Mutating an antibody Fv against a DUF7296 protein

The target was a DUF7296 domain-containing protein from Pseudomonadota, or possibly one domain of it, with this sequence: MQTSDIAGLRWWHFDQNNSGGYFIDNNTVSHDVFIQARNADEARTKAENIFEPYSEYCTCCGERWCIDPRDDEGSLYPEIYGTPVHQVEKGIFRKSCVLHYHDGLVEKLQYK

Its binding site consisted mostly of loops, mixing charged and polar residues with a hydrophobic patch.

The starting heavy chain (HC) and light chain (LC) variable domains were: VH: QVQLQESGPGLVKPSQTLSLTCSFSGFSLTTPGVILGWIRQPSGKGLEWLAYIDYEDDKLYNPSLKSRLTISKDTSKNQVSLKITSVTAADTAVYFCARPQKHRVPYWGQGTLVTVSS VL: DIQMTQSTSSLSASVGDRVTITCRASQRIGKYVAWYQQKPGKAVKLLIYYASRLQSGVPSRFSGSGSGTDYTLTISSLQQEDFATYFCQQSSGDTRTFGQGTKLEIK

Here is the predicted structure of the unmutated complex.
């Protein structure tokens, strides 16, 4: 069980563009990355640090990561379009996600 | 250099199966993250996404058409194919091969016209 | 399904004009909008992605903006080669839908 219900913490979704024609999929980053933080600015700062080793630029394809959050408010649990990540189905644009908890725990989840 | 070229039958009769092939070069379908697929444009109308297939043979179909669509690939021939069953006049369109990214489509073929007519 | 609506099907303009083309999504789409240019006999060309980012090799007179459900493509000073049909496209969910297109014609 994760302690995601600490008061004031929410989840921020960052997704990966397949720059260069591929996705990076490892224990730190994947098709979807969720960062637990107190606000959007904190999440953005964490994202910049997490993504820095994977920040490739392709002249034809652009940047791998968009670090602007989809929603300034975040969500109470890691979810995609209202579907909790443990219920998300594997597909072309999403194979797995990585959860970065506020306390430094990192969890990899394969979609089914 | 990425190149995509469509080939198709030109003319198909109603109720038959439309088959399209995209021949590509400058990349491999075995590279993780590579996606190819099909977008069409009926005459004088907008673009309609049909289907994508990726390097793992995962597929994604336009839900409104999925019962009639089959996308497949032949990695050794550098080809991706689309079949559309039970065609009608509404399937008359220019068909584009495309290599998408998650949030954009930077590579398009020139398109091939398919007409469904008696 | 997310619908993308380009309410103007045709727009007349002159070289040098500032042109704005609009696109409306049926729900909030989080800036996941791309814009394409289509000319007869030419491959479809990506112009803008993530609502406002310029694709490499695209002239800087093209720009995009918007948020929520309302998005725009702007050409700051229209050139002869810019007469074409322009499409928006959403990628917020698992589907991909395009607007109906806006044809930009010589006045």
């Amino acid at each position: 069980m994760q302690t995601s219900d600490i008061a004031g913490l929410r989840w921020w979704h960052f997704d990966q563009n397949n720059s260069g024609g591929y996705f990076i999929d490892n224990n730190t980053v994947s098709h979807d990355v969720f960062i637990q933080a107190r606000n959007a600015d904190e999440a953005r700062t964490k994202a910049e640090n997490i993504f820095e080793p994977y920040s490739e630029y392709c002249t034809c394809c652009g940047e791998r990561w968009c670090i602007d959050p989809r929603d300034d408010e975040g969500s109470l649990y890691p979810e995609i379009y209202g579907t909790p990540v443990h219920q998300v189905e594997k597909g072309i644009f999403r194979k797995s996600c990585v959860l970065h908890y506020h306390d430094g725990l990192v969890e990899k989840l394969q979609y089914k | 250099q990425v190149q995509l070229q469509e080939s198709g039958p030109g003319l198909v009769k109603p109720s038959q199966t439309l088959s399209l092939t995209c021949s590509f070069s400058g990349f491999s379908l075995t590279t993780p993250g590579v996606i190819l697929g099909w977008i069409r444009q009926p005459s004088g109308k907008g673009l309609e996404w049909l289907a994508y297939i990726d390097y793992e043979d995962d597929k994604l179909y336009n839900p409104s058409l999925k019962s009639r669509l089959t996308i497949s690939k032949d990695t050794s021939k550098n080809q991706v194919s689309l079949k559309i069953t039970s065609v009608t006049a509404a399937d008359t369109a220019v068909y584009f091969c495309a290599r998408p990214q998650k949030h954009r489509v930077p590579y398009w073929g020139q398109g091939t016209l398919v007409t469904v007519s008696s | 399904d997310i619908q993308m609506t380009q309410s103007t099907s045709s727009l007349s303009a002159s070289v040098g004009d500032r042109v704005t083309i609009t696109c409306r999504a049926s729900q909030r789409i989080g800036k996941y909008v791309a814009w394409y240019q289509q000319k007869p006999g030419k491959a479809v060309k990506l112009l803008i992605y993530y609502a406002s980012r310029l694709q490499s090799g695209v002239p800087s007179r093209f720009s995009g903006s918007g948020s929520g459900t309302d998005y725009t493509l702007t050409i700051s000073s229209l050139q002869q080669e810019d007469f074409a049909t322009y499409f928006c496209q959403q990628s917020s969910g698992d589907t991909r839908t395009f607007g109906q297109g806006t044809k930009l014609e010589i006045k």

Binder residues carry an HC or LC label, and unlabelled residues belong to the target. Numbering is sequential along each chain and follows no antibody scheme. None of these binders was made or assayed; all structures and binding effects were predicted. Each mutant was built on the best design so far and compared with it.

1. HC I35Y replaced a CDR-H1 isoleucine that rested against the target's hydrophobic pair, Ile92 and Phe93. Predicted binding was essentially unchanged, and the starting design stayed. Tyrosine reached the same pair, while the backbone hydrogen bond from HC Val34 to Gly21 disappeared. The larger side chain apparently offered no net advantage.

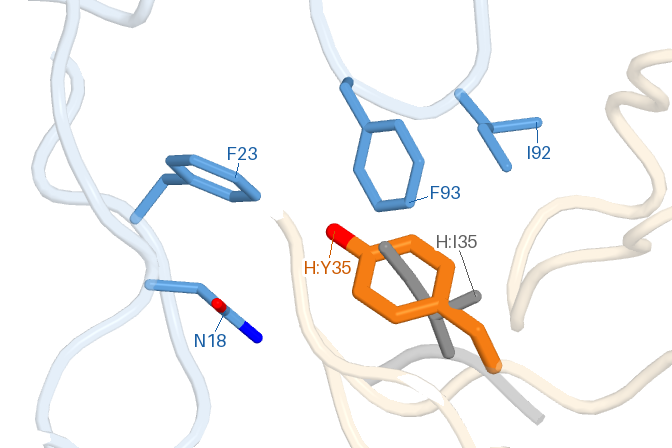
HC I35Y is shown with the old side chain in gray, the new one in orange, and target Asn18, Phe23, Ile92 and Phe93 in blue. These views use one predicted model apiece and draw its polar contacts as dashes; the text follows the consensus of the predictions, so the two can differ.

2. LC S92Y changed a CDR-L3 serine that hydrogen-bonded to Arg70 and, through its backbone, to Tyr81. The calculation favored this mutant, which became the best design so far. The new ring lay against Tyr81, and HC Arg104 gained contacts with Asn17 and the Glu63 backbone. Aromatic packing probably buried surface that serine was too small to cover.

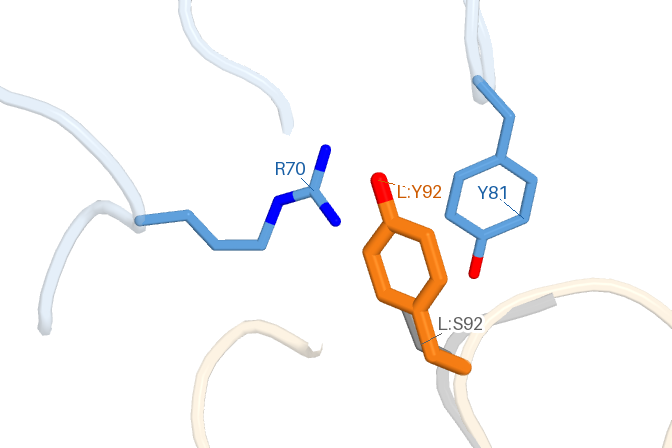
LC S92Y is shown with target Arg70 and Tyr81.

3. LC S56G removed a CDR-L2 side chain that touched Thr59 and hydrogen-bonded to its backbone. The predicted effect was neutral, so serine stayed. Glycine only grazed Thr59, suggesting that the lost bond was worth little, as is common where water can supply a substitute.

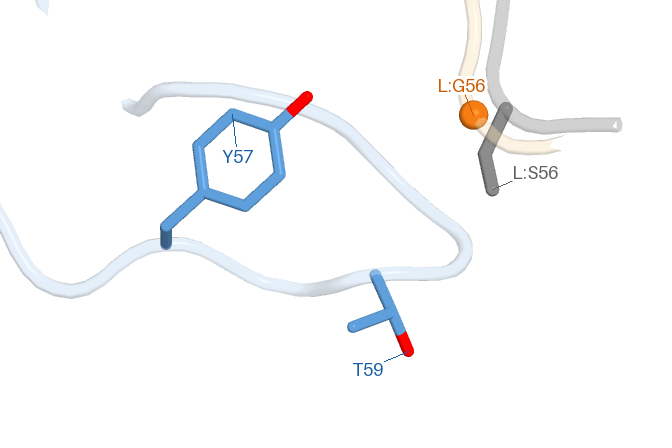
LC S56G is shown with target Tyr57 and Thr59.

4. HC R104Y replaced a CDR-H3 arginine that lay against Asn17 and hydrogen-bonded to it and to the Cys61 and Glu63 backbones. The mutant came out level in the prediction and was not kept. Tyrosine preserved the bonds to Asn17 and Cys61 but not Glu63. New contacts from LC Lys31 to Cys66 and Asp68 may have balanced hydrogen bonds lost elsewhere.

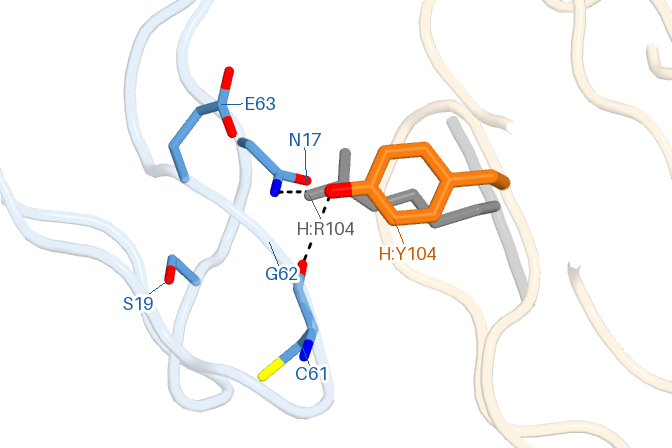
HC R104Y is shown with target Asn17, Cys61 and Glu63.

5. HC R104T put a short, branched residue in place of the same arginine, which spanned Asn17, Cys61 and Glu63. The calculation showed no clear preference, and arginine remained. Threonine made no lasting target contact, and HC Gln101 moved its hydrogen bond from Asn17 to Asn18. The arginine's contacts thus seemed dispensable in this background.

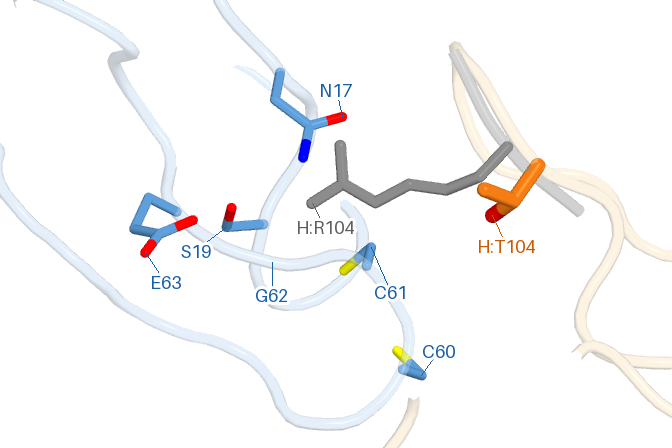
HC R104T is shown with target Asn17, Cys60, Cys61 and Glu63.

6. HC Y107V shrank a CDR-H3 tyrosine that only brushed Cys60 and Cys61. Predicted binding stayed about the same, and the mutation was set aside. Valine had no stable contact with the target, consistent with a peripheral position that contributed little with either residue.

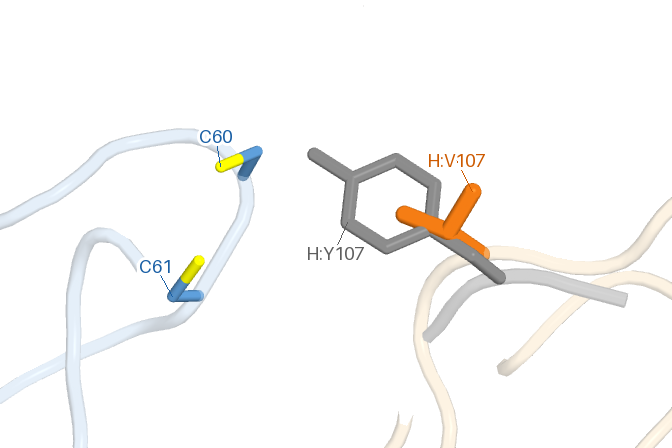
HC Y107V is shown with target Cys60 and Cys61.

7. HC L60Y + HC R104K changed a CDR-H2 leucine seated on Ile92 and Phe93, along with the arginine bonded to Asn17, Cys61 and Glu63. The pair was predicted to impair binding and was dropped. Tyrosine touched Gly91 and Ile92 and bonded to the Gly91 backbone, but missed Phe93; lysine scarcely reached Cys61 and Gly62. Either mutation could have contributed to the decline.

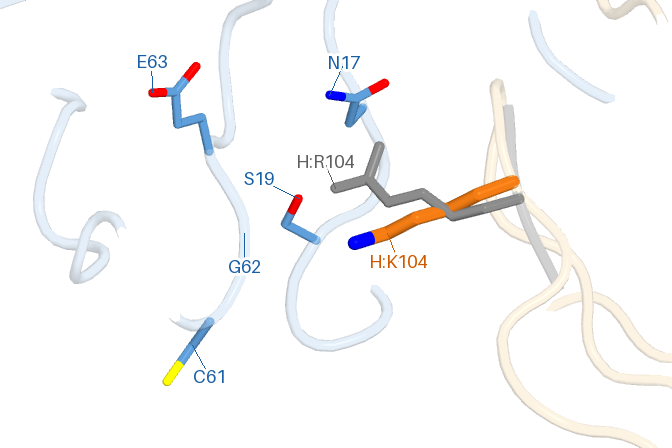
HC R104K is shown with target Asn17, Cys61, Gly62 and Glu63.

8. HC L60F altered only the leucine on Ile92 and Phe93. Predicted binding was reduced, so leucine stayed. Like tyrosine, phenylalanine left Phe93, settling against Lys90, Gly91 and Ile92, and in both mutants HC Glu56 lost its salt bridge to Lys90. An aromatic ring probably fitted this spot less well than leucine, which could also account for mutant 7.

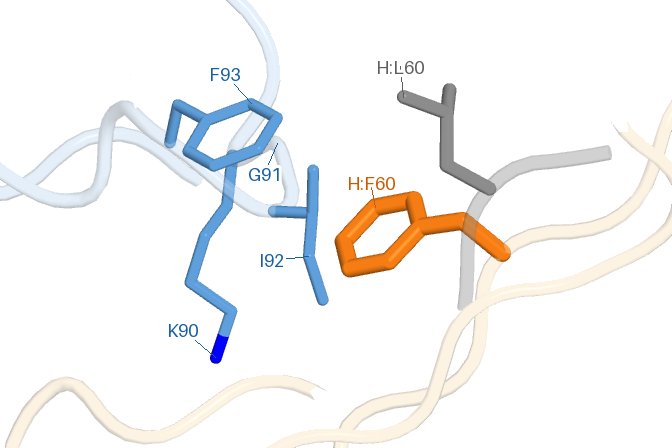
HC L60F is shown with target Lys90, Gly91, Ile92 and Phe93.

9. HC G33V added a side chain to a CDR-H1 glycine whose backbone hydrogen-bonded to Asn18. The calculation disfavored it, and glycine was retained. Valine touched Gly21, Tyr22 and Phe23, but the Asn18 bond vanished, as did the neighboring bond from HC Val34 to Gly21. Its bulk likely kept the two backbones from approaching closely.

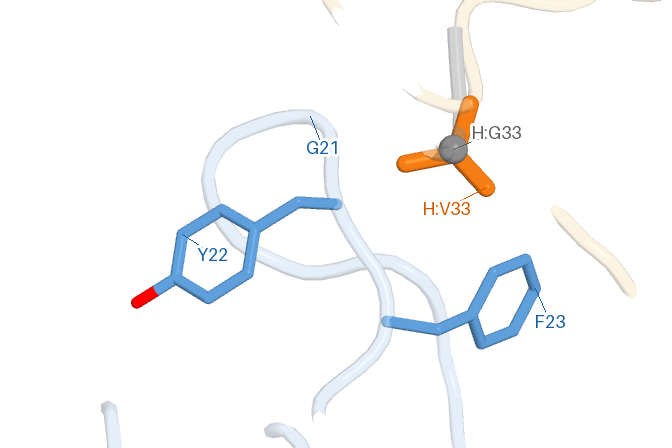
HC G33V is shown with target Gly21, Tyr22 and Phe23.

10. HC Q101F + LC Y49K replaced a CDR-H3 glutamine that bonded to Asn17 and touched Asn17, Asn18 and Cys61, and a framework tyrosine that lay against and bonded to Glu63. This mutant came out behind in the prediction and was discarded. Phenylalanine kept only the packing with Asn18 and Cys61, while lysine skimmed Gly62 and formed no salt bridge to Glu63. Lost hydrogen bonds were a plausible cause, though the two mutations could not be separated.

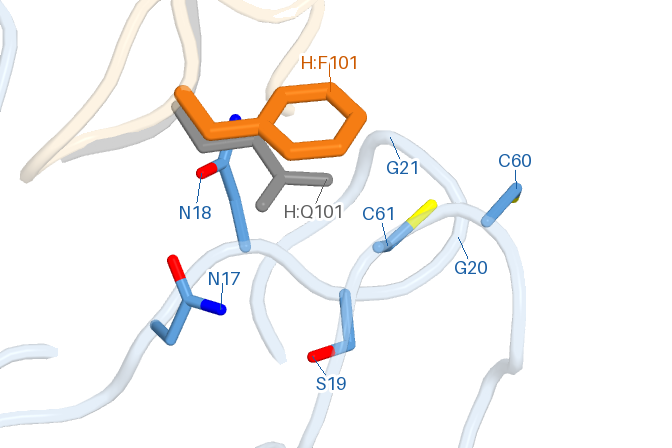
HC Q101F is shown with target Asn17, Asn18 and Cys61.

11. HC R104Q + LC D94E exchanged the arginine contacting Asn17, Cys61 and Glu63, and lengthened a CDR-L3 aspartate that formed a salt bridge with Arg94. The predicted effect was positive, and both mutations were carried forward. Glutamine kept only the Cys61 backbone bond. Glutamate lacked the salt bridge but bonded to Tyr81 through its backbone, and LC Tyr92 gained contacts with Arg70. A better-seated CDR-L3 may have been responsible, although this comparison isolated neither mutation.

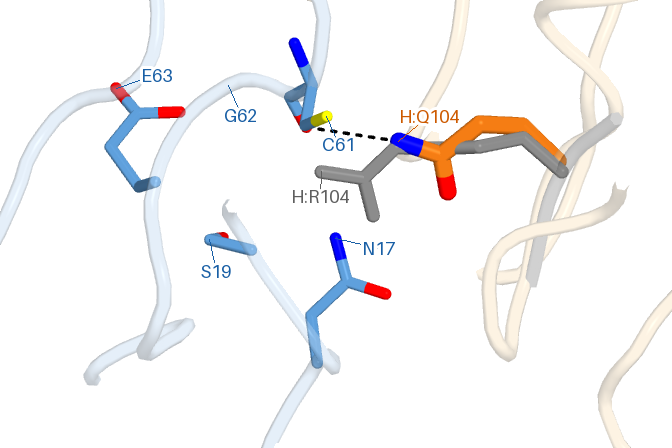
HC R104Q is shown with target Asn17, Cys61 and Glu63.

12. LC G30K placed lysine at a CDR-L1 position with no persistent target contact. Predicted binding hardly moved, and glycine stayed. Lysine formed a salt bridge with Asp72, bonded to the Pro69 backbone and lay along Arg70. The cost of ordering and desolvating a flexible, charged side chain may have cancelled those gains.

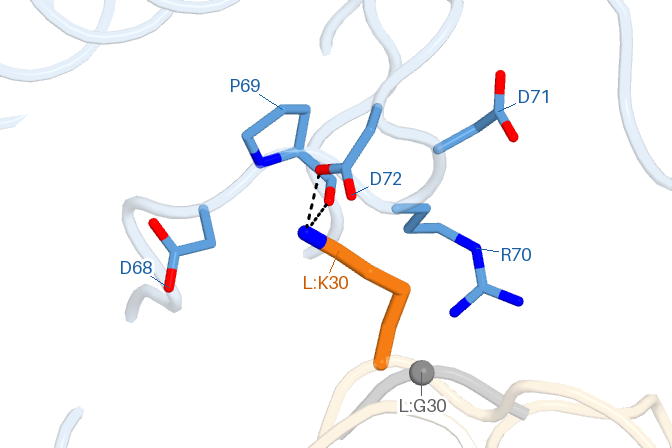
LC G30K is shown with target Pro69, Arg70 and Asp72.

13. HC K102D reversed the charge of a CDR-H3 lysine that paired with Asp15, touched Phe93, sat near Arg94 and bonded through its backbone to Asn17 and Asn18. The predicted effect was negative, and lysine remained. Aspartate preserved the backbone bonds and the Phe93 contact but put a negative charge beside Asp15. Repulsion between the two carboxylates was the likely penalty.

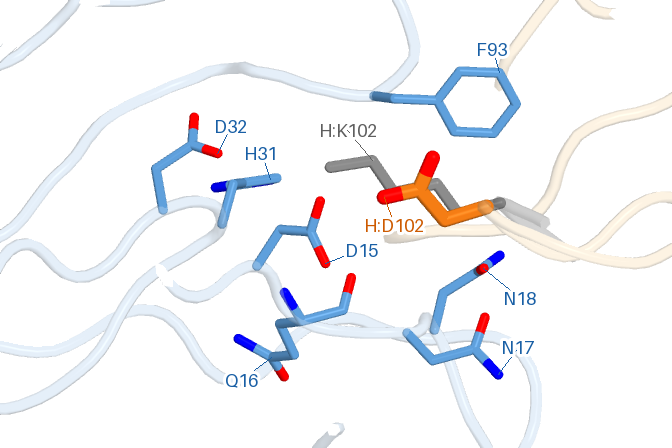
HC K102D is shown with target Asp15, Asn17, Asn18, Asp32 and Phe93.

14. LC Y92S restored the original serine in place of a tyrosine that now leaned on Arg70, hydrogen-bonded to Asp71 and made backbone bonds to Arg70 and Tyr81. The reversion was disfavored by the calculation and was not kept. Serine held the backbone bonds but lost the Arg70 packing and the Asp71 bond. Together with mutant 2, this pointed to the value of tyrosine's reach, even though its partners varied.

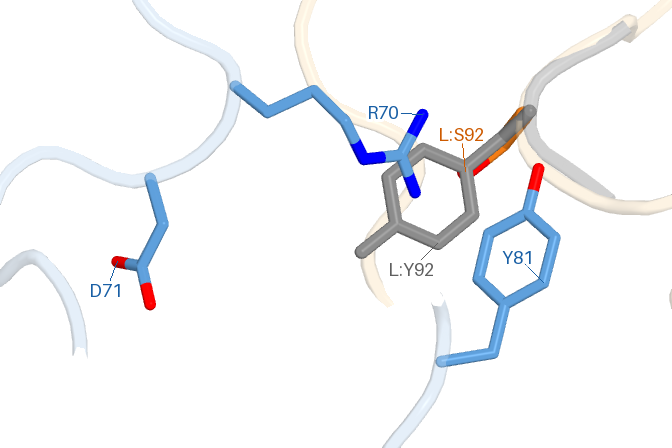
LC Y92S is shown with target Arg70, Asp71 and Tyr81.

15. HC Q104R returned arginine to a position where glutamine bonded only to the Cys61 backbone. The mutant came out ahead in the prediction and became the best design so far. Arginine added packing with Asn17 and a bond to the Glu63 backbone, while HC Gln101 and HC His103 also engaged Asn17. This network may have helped, but contacts did not explain why threonine had earlier matched arginine. The design now differed from mutant 2 only by LC D94E, implying that glutamate had supplied the gain in mutant 11.

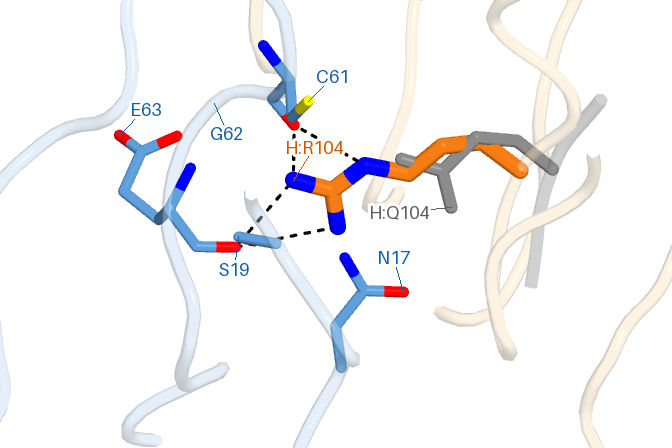
HC Q104R is shown with target Asn17, Cys61 and Glu63.

16. HC K102T neutralized the lysine, which now formed salt bridges with both Asp15 and Asp32 besides contacting Asn17, Asn18 and Phe93. Predicted binding was about unchanged, so lysine stayed. Threonine kept the backbone bonds and Phe93 packing, and added hydrogen bonds to Asn18 and the Gln16 backbone. These apparently made up for the salt bridges, suggesting that avoiding a negative charge mattered more than having a positive one.

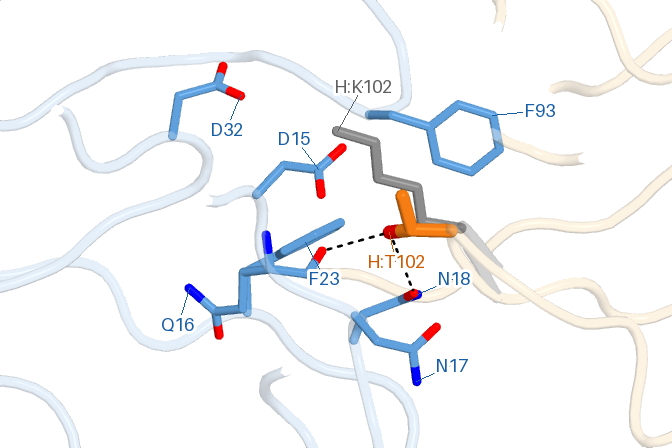
HC K102T is shown with target Asp15, Gln16, Asn18, Asp32 and Phe93.

17. HC H103Y enlarged a CDR-H3 histidine that hydrogen-bonded to Asp15 and met Asn17 through packing and a backbone bond. It was predicted to impair binding severely and was rejected. Tyrosine still contacted both residues and also reached Cys66, but the backbone bond was lost, as were the bonds from HC Gln101 to Asn17 and HC Val34 to Gly21. The larger ring probably disturbed the fit well beyond its own position.

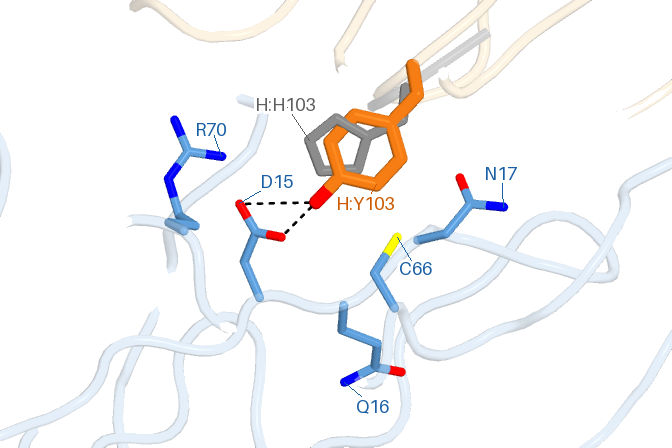
HC H103Y is shown with target Asp15, Asn17 and Cys66.

The best design overall was mutant 15, which differed from the start by LC S92Y + LC D94E. Its predicted binding was far better than that of the start, and its interface was modelled with confidence.

Its sequences were: VH: QVQLQESGPGLVKPSQTLSLTCSFSGFSLTTPGVILGWIRQPSGKGLEWLAYIDYEDDKLYNPSLKSRLTISKDTSKNQVSLKITSVTAADTAVYFCARPQKHRVPYWGQGTLVTVSS VL: DIQMTQSTSSLSASVGDRVTITCRASQRIGKYVAWYQQKPGKAVKLLIYYASRLQSGVPSRFSGSGSGTDYTLTISSLQQEDFATYFCQQSYGETRTFGQGTKLEIK

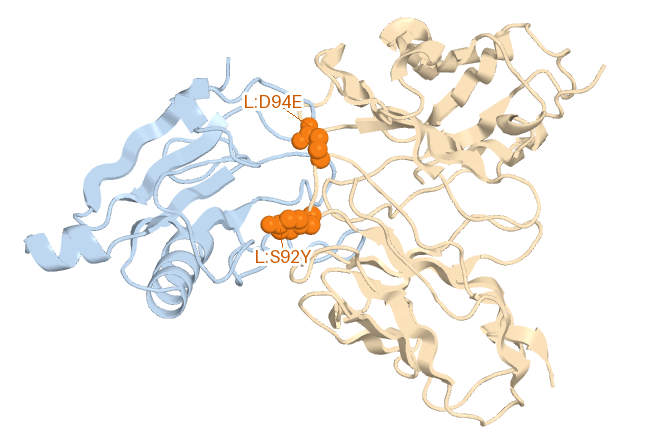
The final complex is shown with the target in pale blue, the binder in pale orange, and the side chains changed by LC S92Y + LC D94E as orange spheres.

Against this target, the predictions favored a CDR-L3 with LC Tyr92 reaching Arg70 and Asp71, and LC Glu94 lying against Tyr81 and pairing with Arg94, as in the final model. Around Asp15, Asn17 and Asn18, they favored a close, polar fit, with glycine at HC 33 and histidine at HC 103. HC Gln101 and LC Tyr49 supplied hydrogen bonds, although they were only changed together. HC 102 accepted lysine or threonine. At HC 104, arginine was preferred to glutamine, while tyrosine and threonine matched it in an earlier background.

The Ile92 and Phe93 patch was best served by aliphatic leucine at HC 60. Nearby, the acidic HC Asp54, HC Glu56 and HC Asp58 met the target's Lys90 and Lys95, but were never varied. Mutations at HC 35, HC 107, LC 30 and LC 56 made little predicted difference. The calculations argued against valine at HC 33, an aromatic ring at HC 60, a negative charge at HC 102 and, most strongly, tyrosine at HC 103.